# Side chains at a minibinder's interface with Rcas_2292

The target is the nucleoid-associated protein Rcas_2292 from Roseiflexus castenholzii: MNPRQLEQMARQMQKEMMRIQEELANATVEGTAGSYITVTMNGHREIKSIKIAPEVVDPDDIETLQDLIVAAITDASKKAQELAEQRLGPLAGGMKLPGF

The starting design is a 92-residue minibinder: PLEDYEDQLKIVKEEDDEAEIARRFREKYGKEGDRALSLFFFQLVNGYLGALAIENEDDPEKREKYRKKYGEFKERKEELEKALRKFVEVWQ

Backbone model:
Amino acid sequence: MNPRQLEQMARQMQKEMMRIQEELANATVEGTAGSYITVTMNGHREIKSIKIAPEVVDPDDIETLQDLIVAAITDASKKAQELAEQRLGPLAGGMKLPGF
Amino acid sequence: PLEDYEDQLKIVKEEDDEAEIARRFREKYGKEGDRALSLFFFQLVNGYLGALAIENEDDPEKREKYRKKYGEFKERKEELEKALRKFVEVWQ
Repeated sequence: MNPRQLEQMARQMQKEMMRIQEELANATVEGTAGSYITVTMNGHREIKSIKIAPEVVDPDDIETLQDLIVAAITDASKKAQELAEQRLGPLAGGMKLPGF
Repeated sequence: PLEDYEDQLKIVKEEDDEAEIARRFREKYGKEGDRALSLFFFQLVNGYLGALAIENEDDPEKREKYRKKYGEFKERKEELEKALRKFVEVWQ
């Protein structure tokens, strides 16, 4: 492969990588703690929203609410990680680069 | 990110086989291994293209801007190219 062909291929690879990163920024997953908490997160692990069921909001038991939120974020983070691995992993679904 | 670059590059330089490179990244990073390899590859591509941007730019002001951004990669261009060619060959 001559240097011009390598540069051209690298530019195609860069475009695909940028597309995947943008896809991850726009894709979302939901982590939950029972029916009480739902956390929406993108493929870059940025939290987009948190929904809290009113029945879990108890001023006399803040510790339970905190534990449920941590659980939901942990669940969302795991799913976001799996999504990123699916799109970025060289073995997950094959590497999606030019010529494949 | 950059602190792991030398270790990641060492794996890539030592292995001729993409599957073995992937296996060693999984061994080093566990569940993060495939993502780490993809991110290393992104750094490799961006570094190589950055080095070329410095080399190919005729405007001194633009070339200096690229050098500020990509200067470290220019000094390592041959190393980046060799590593990049290993991944390109398995896909062609």

The site is largely helical. The target offers a nonpolar strip of L6, A10, M13 and M17, with L88 nearby, polar Q14, Q21 and R45 alongside, and a tail ending at F100. The starting binder meets it mainly through helices 3 and 4.

All structures and binding outcomes here are computed, and none has been checked by experiment. Each variant is made from, and compared with, the best design so far, called the incumbent.

## The binder's C-terminal end and helix 3

The first variant pairs R85E in helix 4 with W91L in the terminal loop, and neither it nor the incumbent is predicted to be the better binder. E85 still touches target L6 but loses arginine's hydrogen bond to the backbone of target M1. The new leucine trades target M13 and M95 for target L91. The pose also shifts, making individual effects hard to read, and neither mutation is kept.

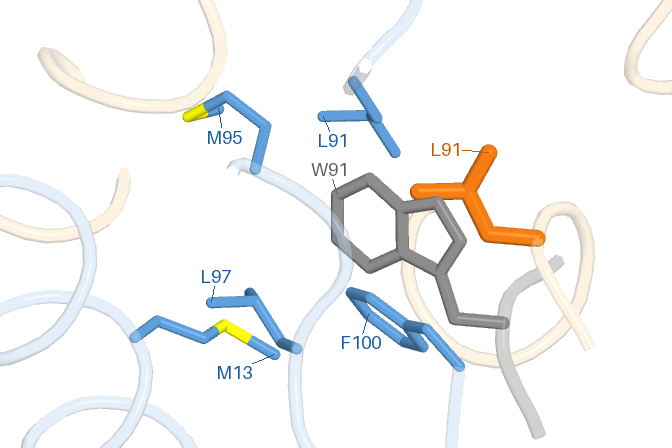
W91L near target M13, L91 and M95, with the old side chain gray, the new one orange and target residues blue. These views use one predicted model apiece and draw its polar contacts as dashes; the description keeps to bonds found in a majority of the models.

With N46S in helix 3, the modelled complex seems just as tightly bound. Serine, like asparagine, hydrogen-bonds to target Q14, so either small polar side chain appears adequate. N46 stays.

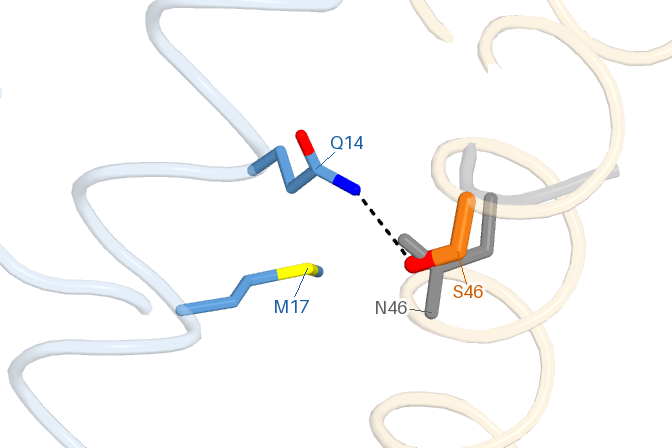
N46S beside target Q14 and M17.

The predicted binding outcome for S38F, also in helix 3, is a gain over the incumbent. Serine only grazes target L88, whereas phenylalanine nestles among target M17, I20, Q21, L88 and L91, probably burying a nonpolar patch that serine leaves uncovered. S38F is carried forward.

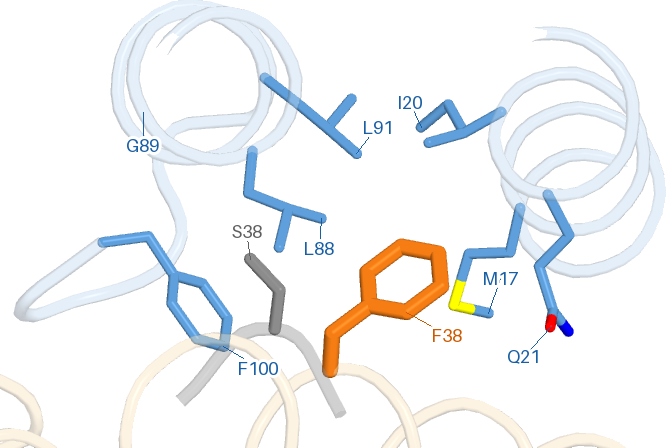
S38F among target M17, I20, Q21, L88 and L91.

Between the incumbent and the F42Y variant, the prediction favors neither. One helical turn from F38, tyrosine keeps the ring's contacts with target M17 and M18 and adds Q21. The hydroxyl seems tolerated without clear benefit, so the incumbent stands.

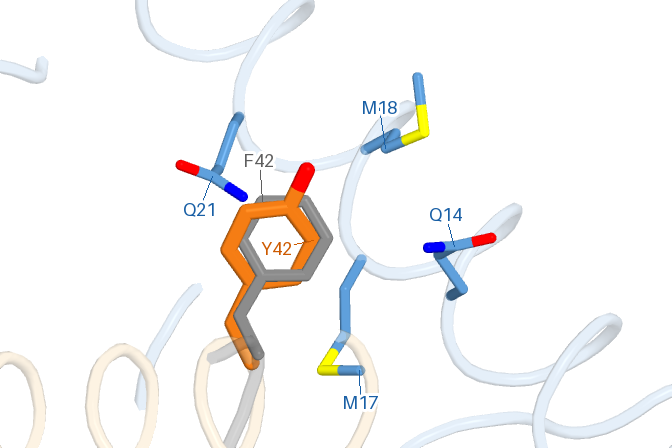
F42Y beside target M17, M18 and Q21.

With L49M, farther along helix 3, the modelled complex seems more loosely bound. Leucine rests against target A10, R11 and Q14, while methionine loses Q14. A branched side chain may fit here better than a flexible, linear one. L49 stays.

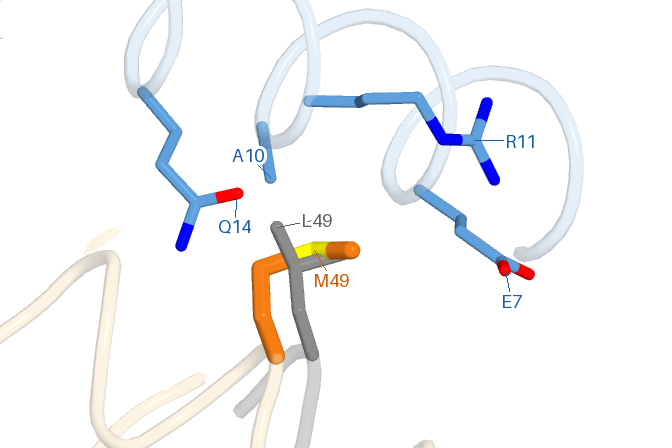
L49M beside target A10, R11 and Q14.

## Around the target's tail and first helix

For E18P in helix 2 together with F42Y, the computed binding outcome is a gain. Glutamate has no stable target contact, proline just brushes target L97, and Y42 again adds target Q21. Elsewhere, binder A22 and R26 now meet target F100, and binder D34 meets target G89.

Because F42Y alone makes little difference, E18P probably matters, by itself or in concert with it. Proline restricts the backbone and may help present helix 2 to the target's tail. Both mutations are carried forward.

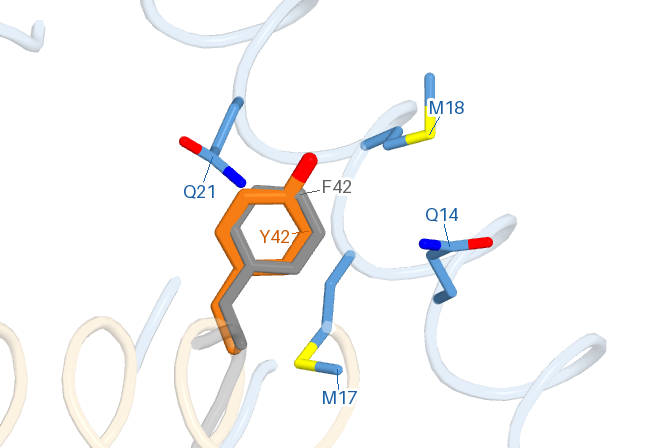
F42Y, made alongside E18P, beside target M17, M18 and Q21.

Of the incumbent and the L84N variant, the better predicted binder is the incumbent. Leucine on helix 4 lies against target L6, which asparagine hardly reaches. A polar amide is probably a poor partner for that hydrocarbon side chain.

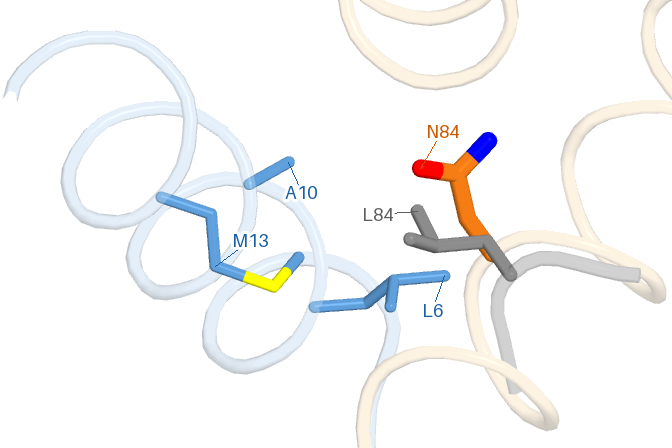
L84N near target L6, A10 and M13.

With W91A, the modelled complex seems more loosely bound. Tryptophan spans target M9, M13, E16, G94 and M95, linking the first helix to the tail, while alanine touches only target F100. Binder A22 and R26 also lose their hold on target F100. A methyl group seems too small to bridge the two surfaces.

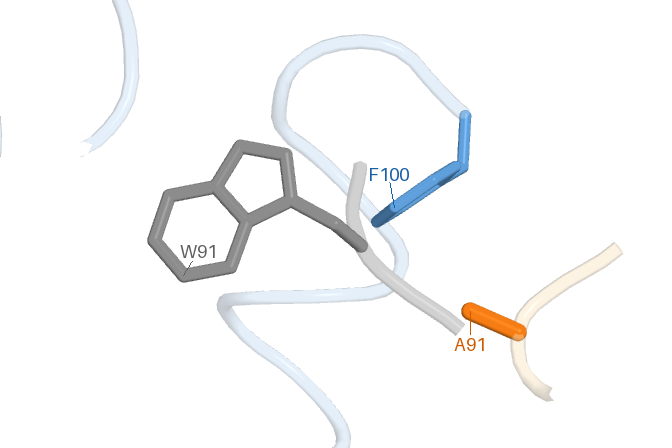
W91A near target F100, with the old binder laid onto the new pose.

The predicted outcome for W91L, this time alone, is a loss. Leucine reaches target M95 and K96 but gives up the target's first helix, suggesting that a nonpolar side chain also needs breadth here. Its earlier tie involves a second mutation and an incumbent whose tryptophan covers less of the target. W91 stays.

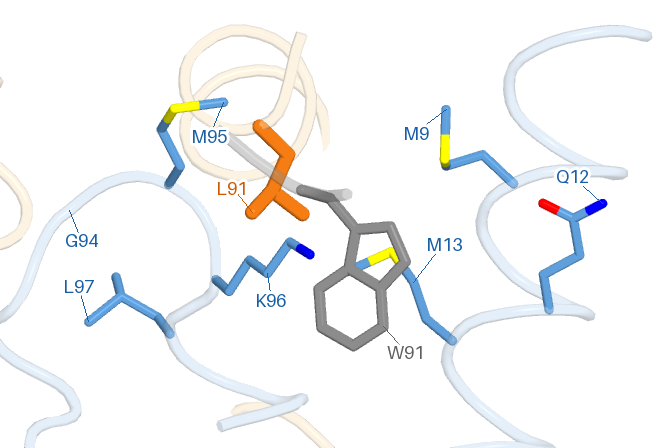
W91L near target M9, M13, M95 and K96.

## The middle of the interface

Of the incumbent and the F38S variant, the incumbent is predicted to bind far better. Serine only skims target M17, L88, L91 and A92, and the ring's close packing is gone. This reversal supports the inference that the patch needs a large nonpolar side chain.

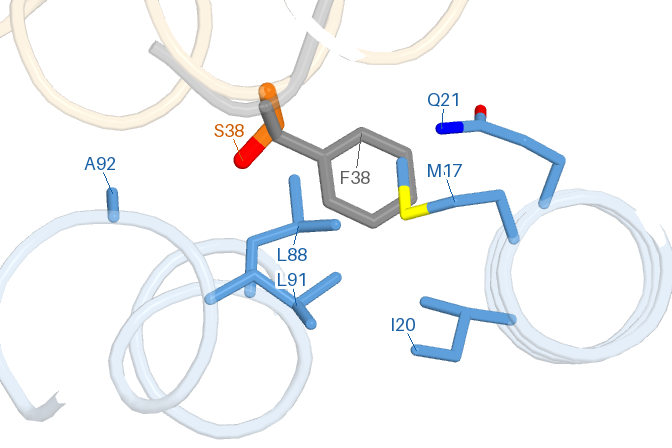
F38S among target M17, I20, L88 and L91.

With F41L in helix 3, the modelled complex seems more tightly bound. Leucine keeps target M17 and M95 but gives up M13 and L91. Binder F38 also loses target L91, while binder W91 gains target G93. The contacts do not explain the improvement, though a smaller side chain might ease crowding. F41L is carried forward.

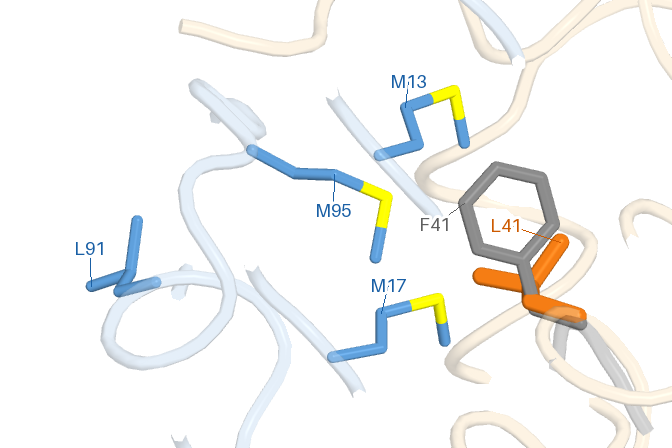
F41L among target M13, M17, L91 and M95.

The computed binding outcome for L49Y with V88I is a large loss. In the incumbent, L49 covers target A10, R11 and Q14, and V88 on helix 4 covers target M1, L6 and M9. The variant cannot be placed reliably on the target, so its contacts are unknown. Both mutations add bulk and might crowd the interface, but neither can be singled out, and neither is kept.

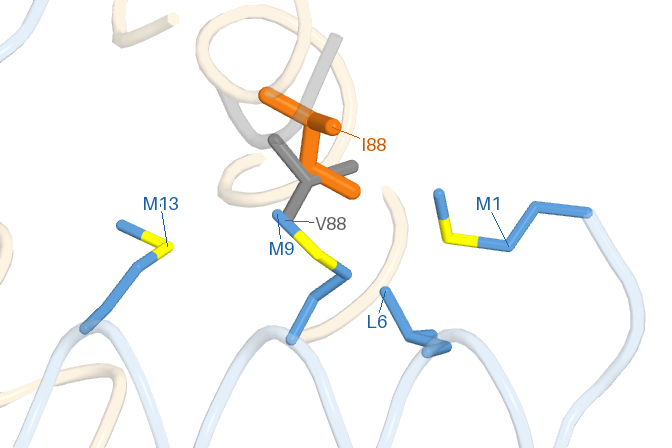
V88I near target M1, L6 and M9, with the variant laid onto the earlier design's pose.

## Contacts along helices 2 and 3

Between the incumbent and a variant carrying R26P and R35A, the prediction favors the incumbent. Position 26 loses target F100, and proline may disturb helix 2. On helix 3, alanine loses arginine's hydrogen bond to the backbone of target G43 and most of its contact with target L88. Either mutation could be responsible.

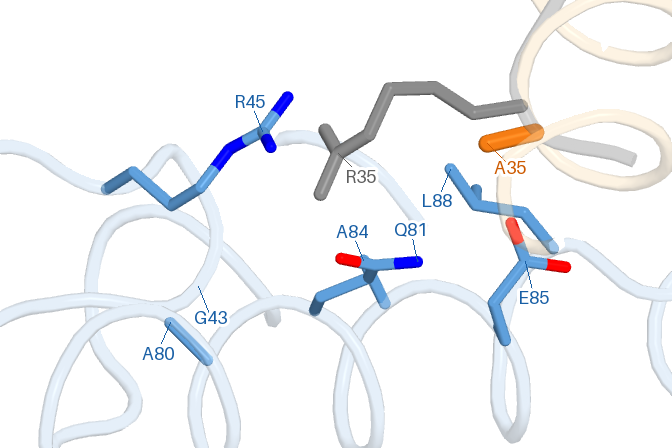
R35A near target G43, R45 and L88.

With F38Y and L49H, the modelled complex seems far more loosely bound. Both positions keep their packing partners, while Y38 adds target A92 and a hydrogen bond to the backbone of target M17, and H49 bonds to the backbone of target R11. These contacts do not explain the loss, although burying polar groups may cost more than the new bonds repay. Both mutations are dropped.

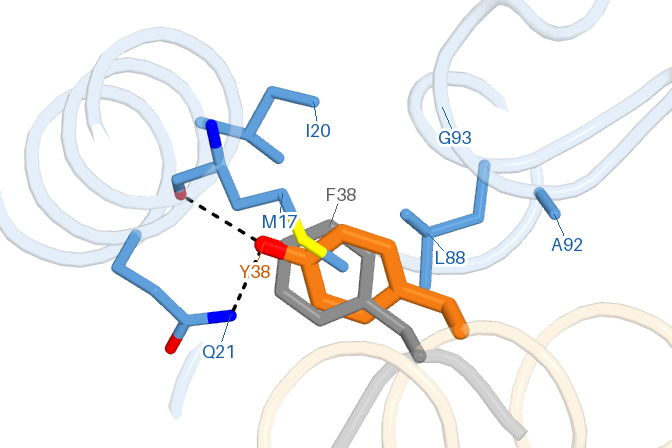
F38Y among target M17, I20, Q21, L88 and A92.

Against the incumbent, the predicted outcome for R35L is a loss. Leucine preserves contact with target L88 and removes a positive charge near target R45, but its side chain cannot hydrogen-bond to target G43. As alanine also lacks that bond, arginine's polar reach may outweigh the repulsion. R35 stays.

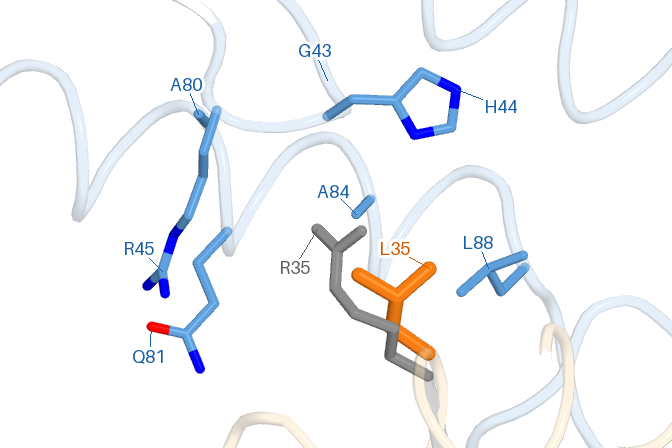
R35L near target G43, R45 and L88.

Of the incumbent and the R23I variant, neither is the better predicted binder. Isoleucine on helix 2 keeps the contact with target F100 but loses the hydrogen bond to the backbone of target P98, which suggests that this bond is dispensable. The incumbent stands.

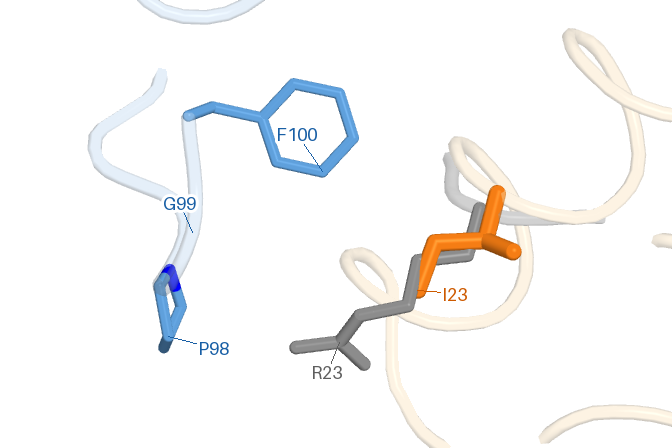
R23I beside target P98, G99 and F100.

## The whole interface

The best design overall carries E18P, S38F, F41L and F42Y, and is predicted to bind far better than the start, with a confidently modelled interface.

Its sequence is: PLEDYEDQLKIVKEEDDPAEIARRFREKYGKEGDRALFLFLYQLVNGYLGALAIENEDDPEKREKYRKKYGEFKERKEELEKALRKFVEVWQ

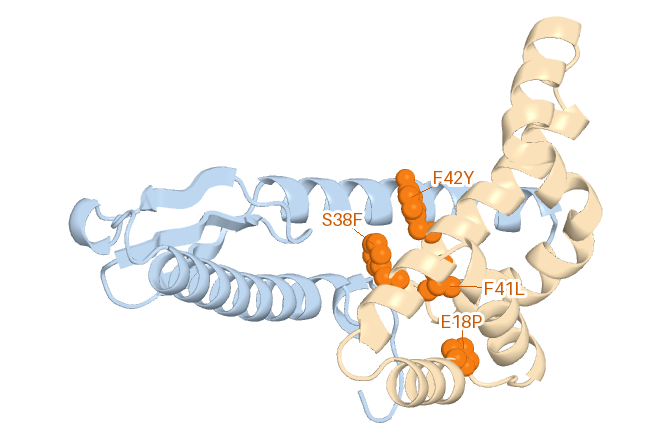
The final complex, with the target pale blue, the binder pale orange and side chains that differ from the start as orange spheres.

The predictions favor a binder that covers this target's nonpolar surface with side chains of suitable size. Phenylalanine at binder position 38 fills the patch around target M17, I20 and L88, and tryptophan at 91 bridges the target's first helix and tail. Along that helix, leucine is preferred to phenylalanine at binder position 41, to methionine at 49 and to asparagine at 84.

At the edges, they favor arginine at binder position 35, reaching the backbone of target G43, and P18 with Y42, a pairing that accompanies helix 2 contact with target F100. Binder position 46 accepts asparagine or serine, and 23 accepts arginine or isoleucine. The predictions argue against shrinking binder F38 or W91, and against the pairs L49Y with V88I, R26P with R35A, and F38Y with L49H, despite the extra hydrogen bonds that last pair makes.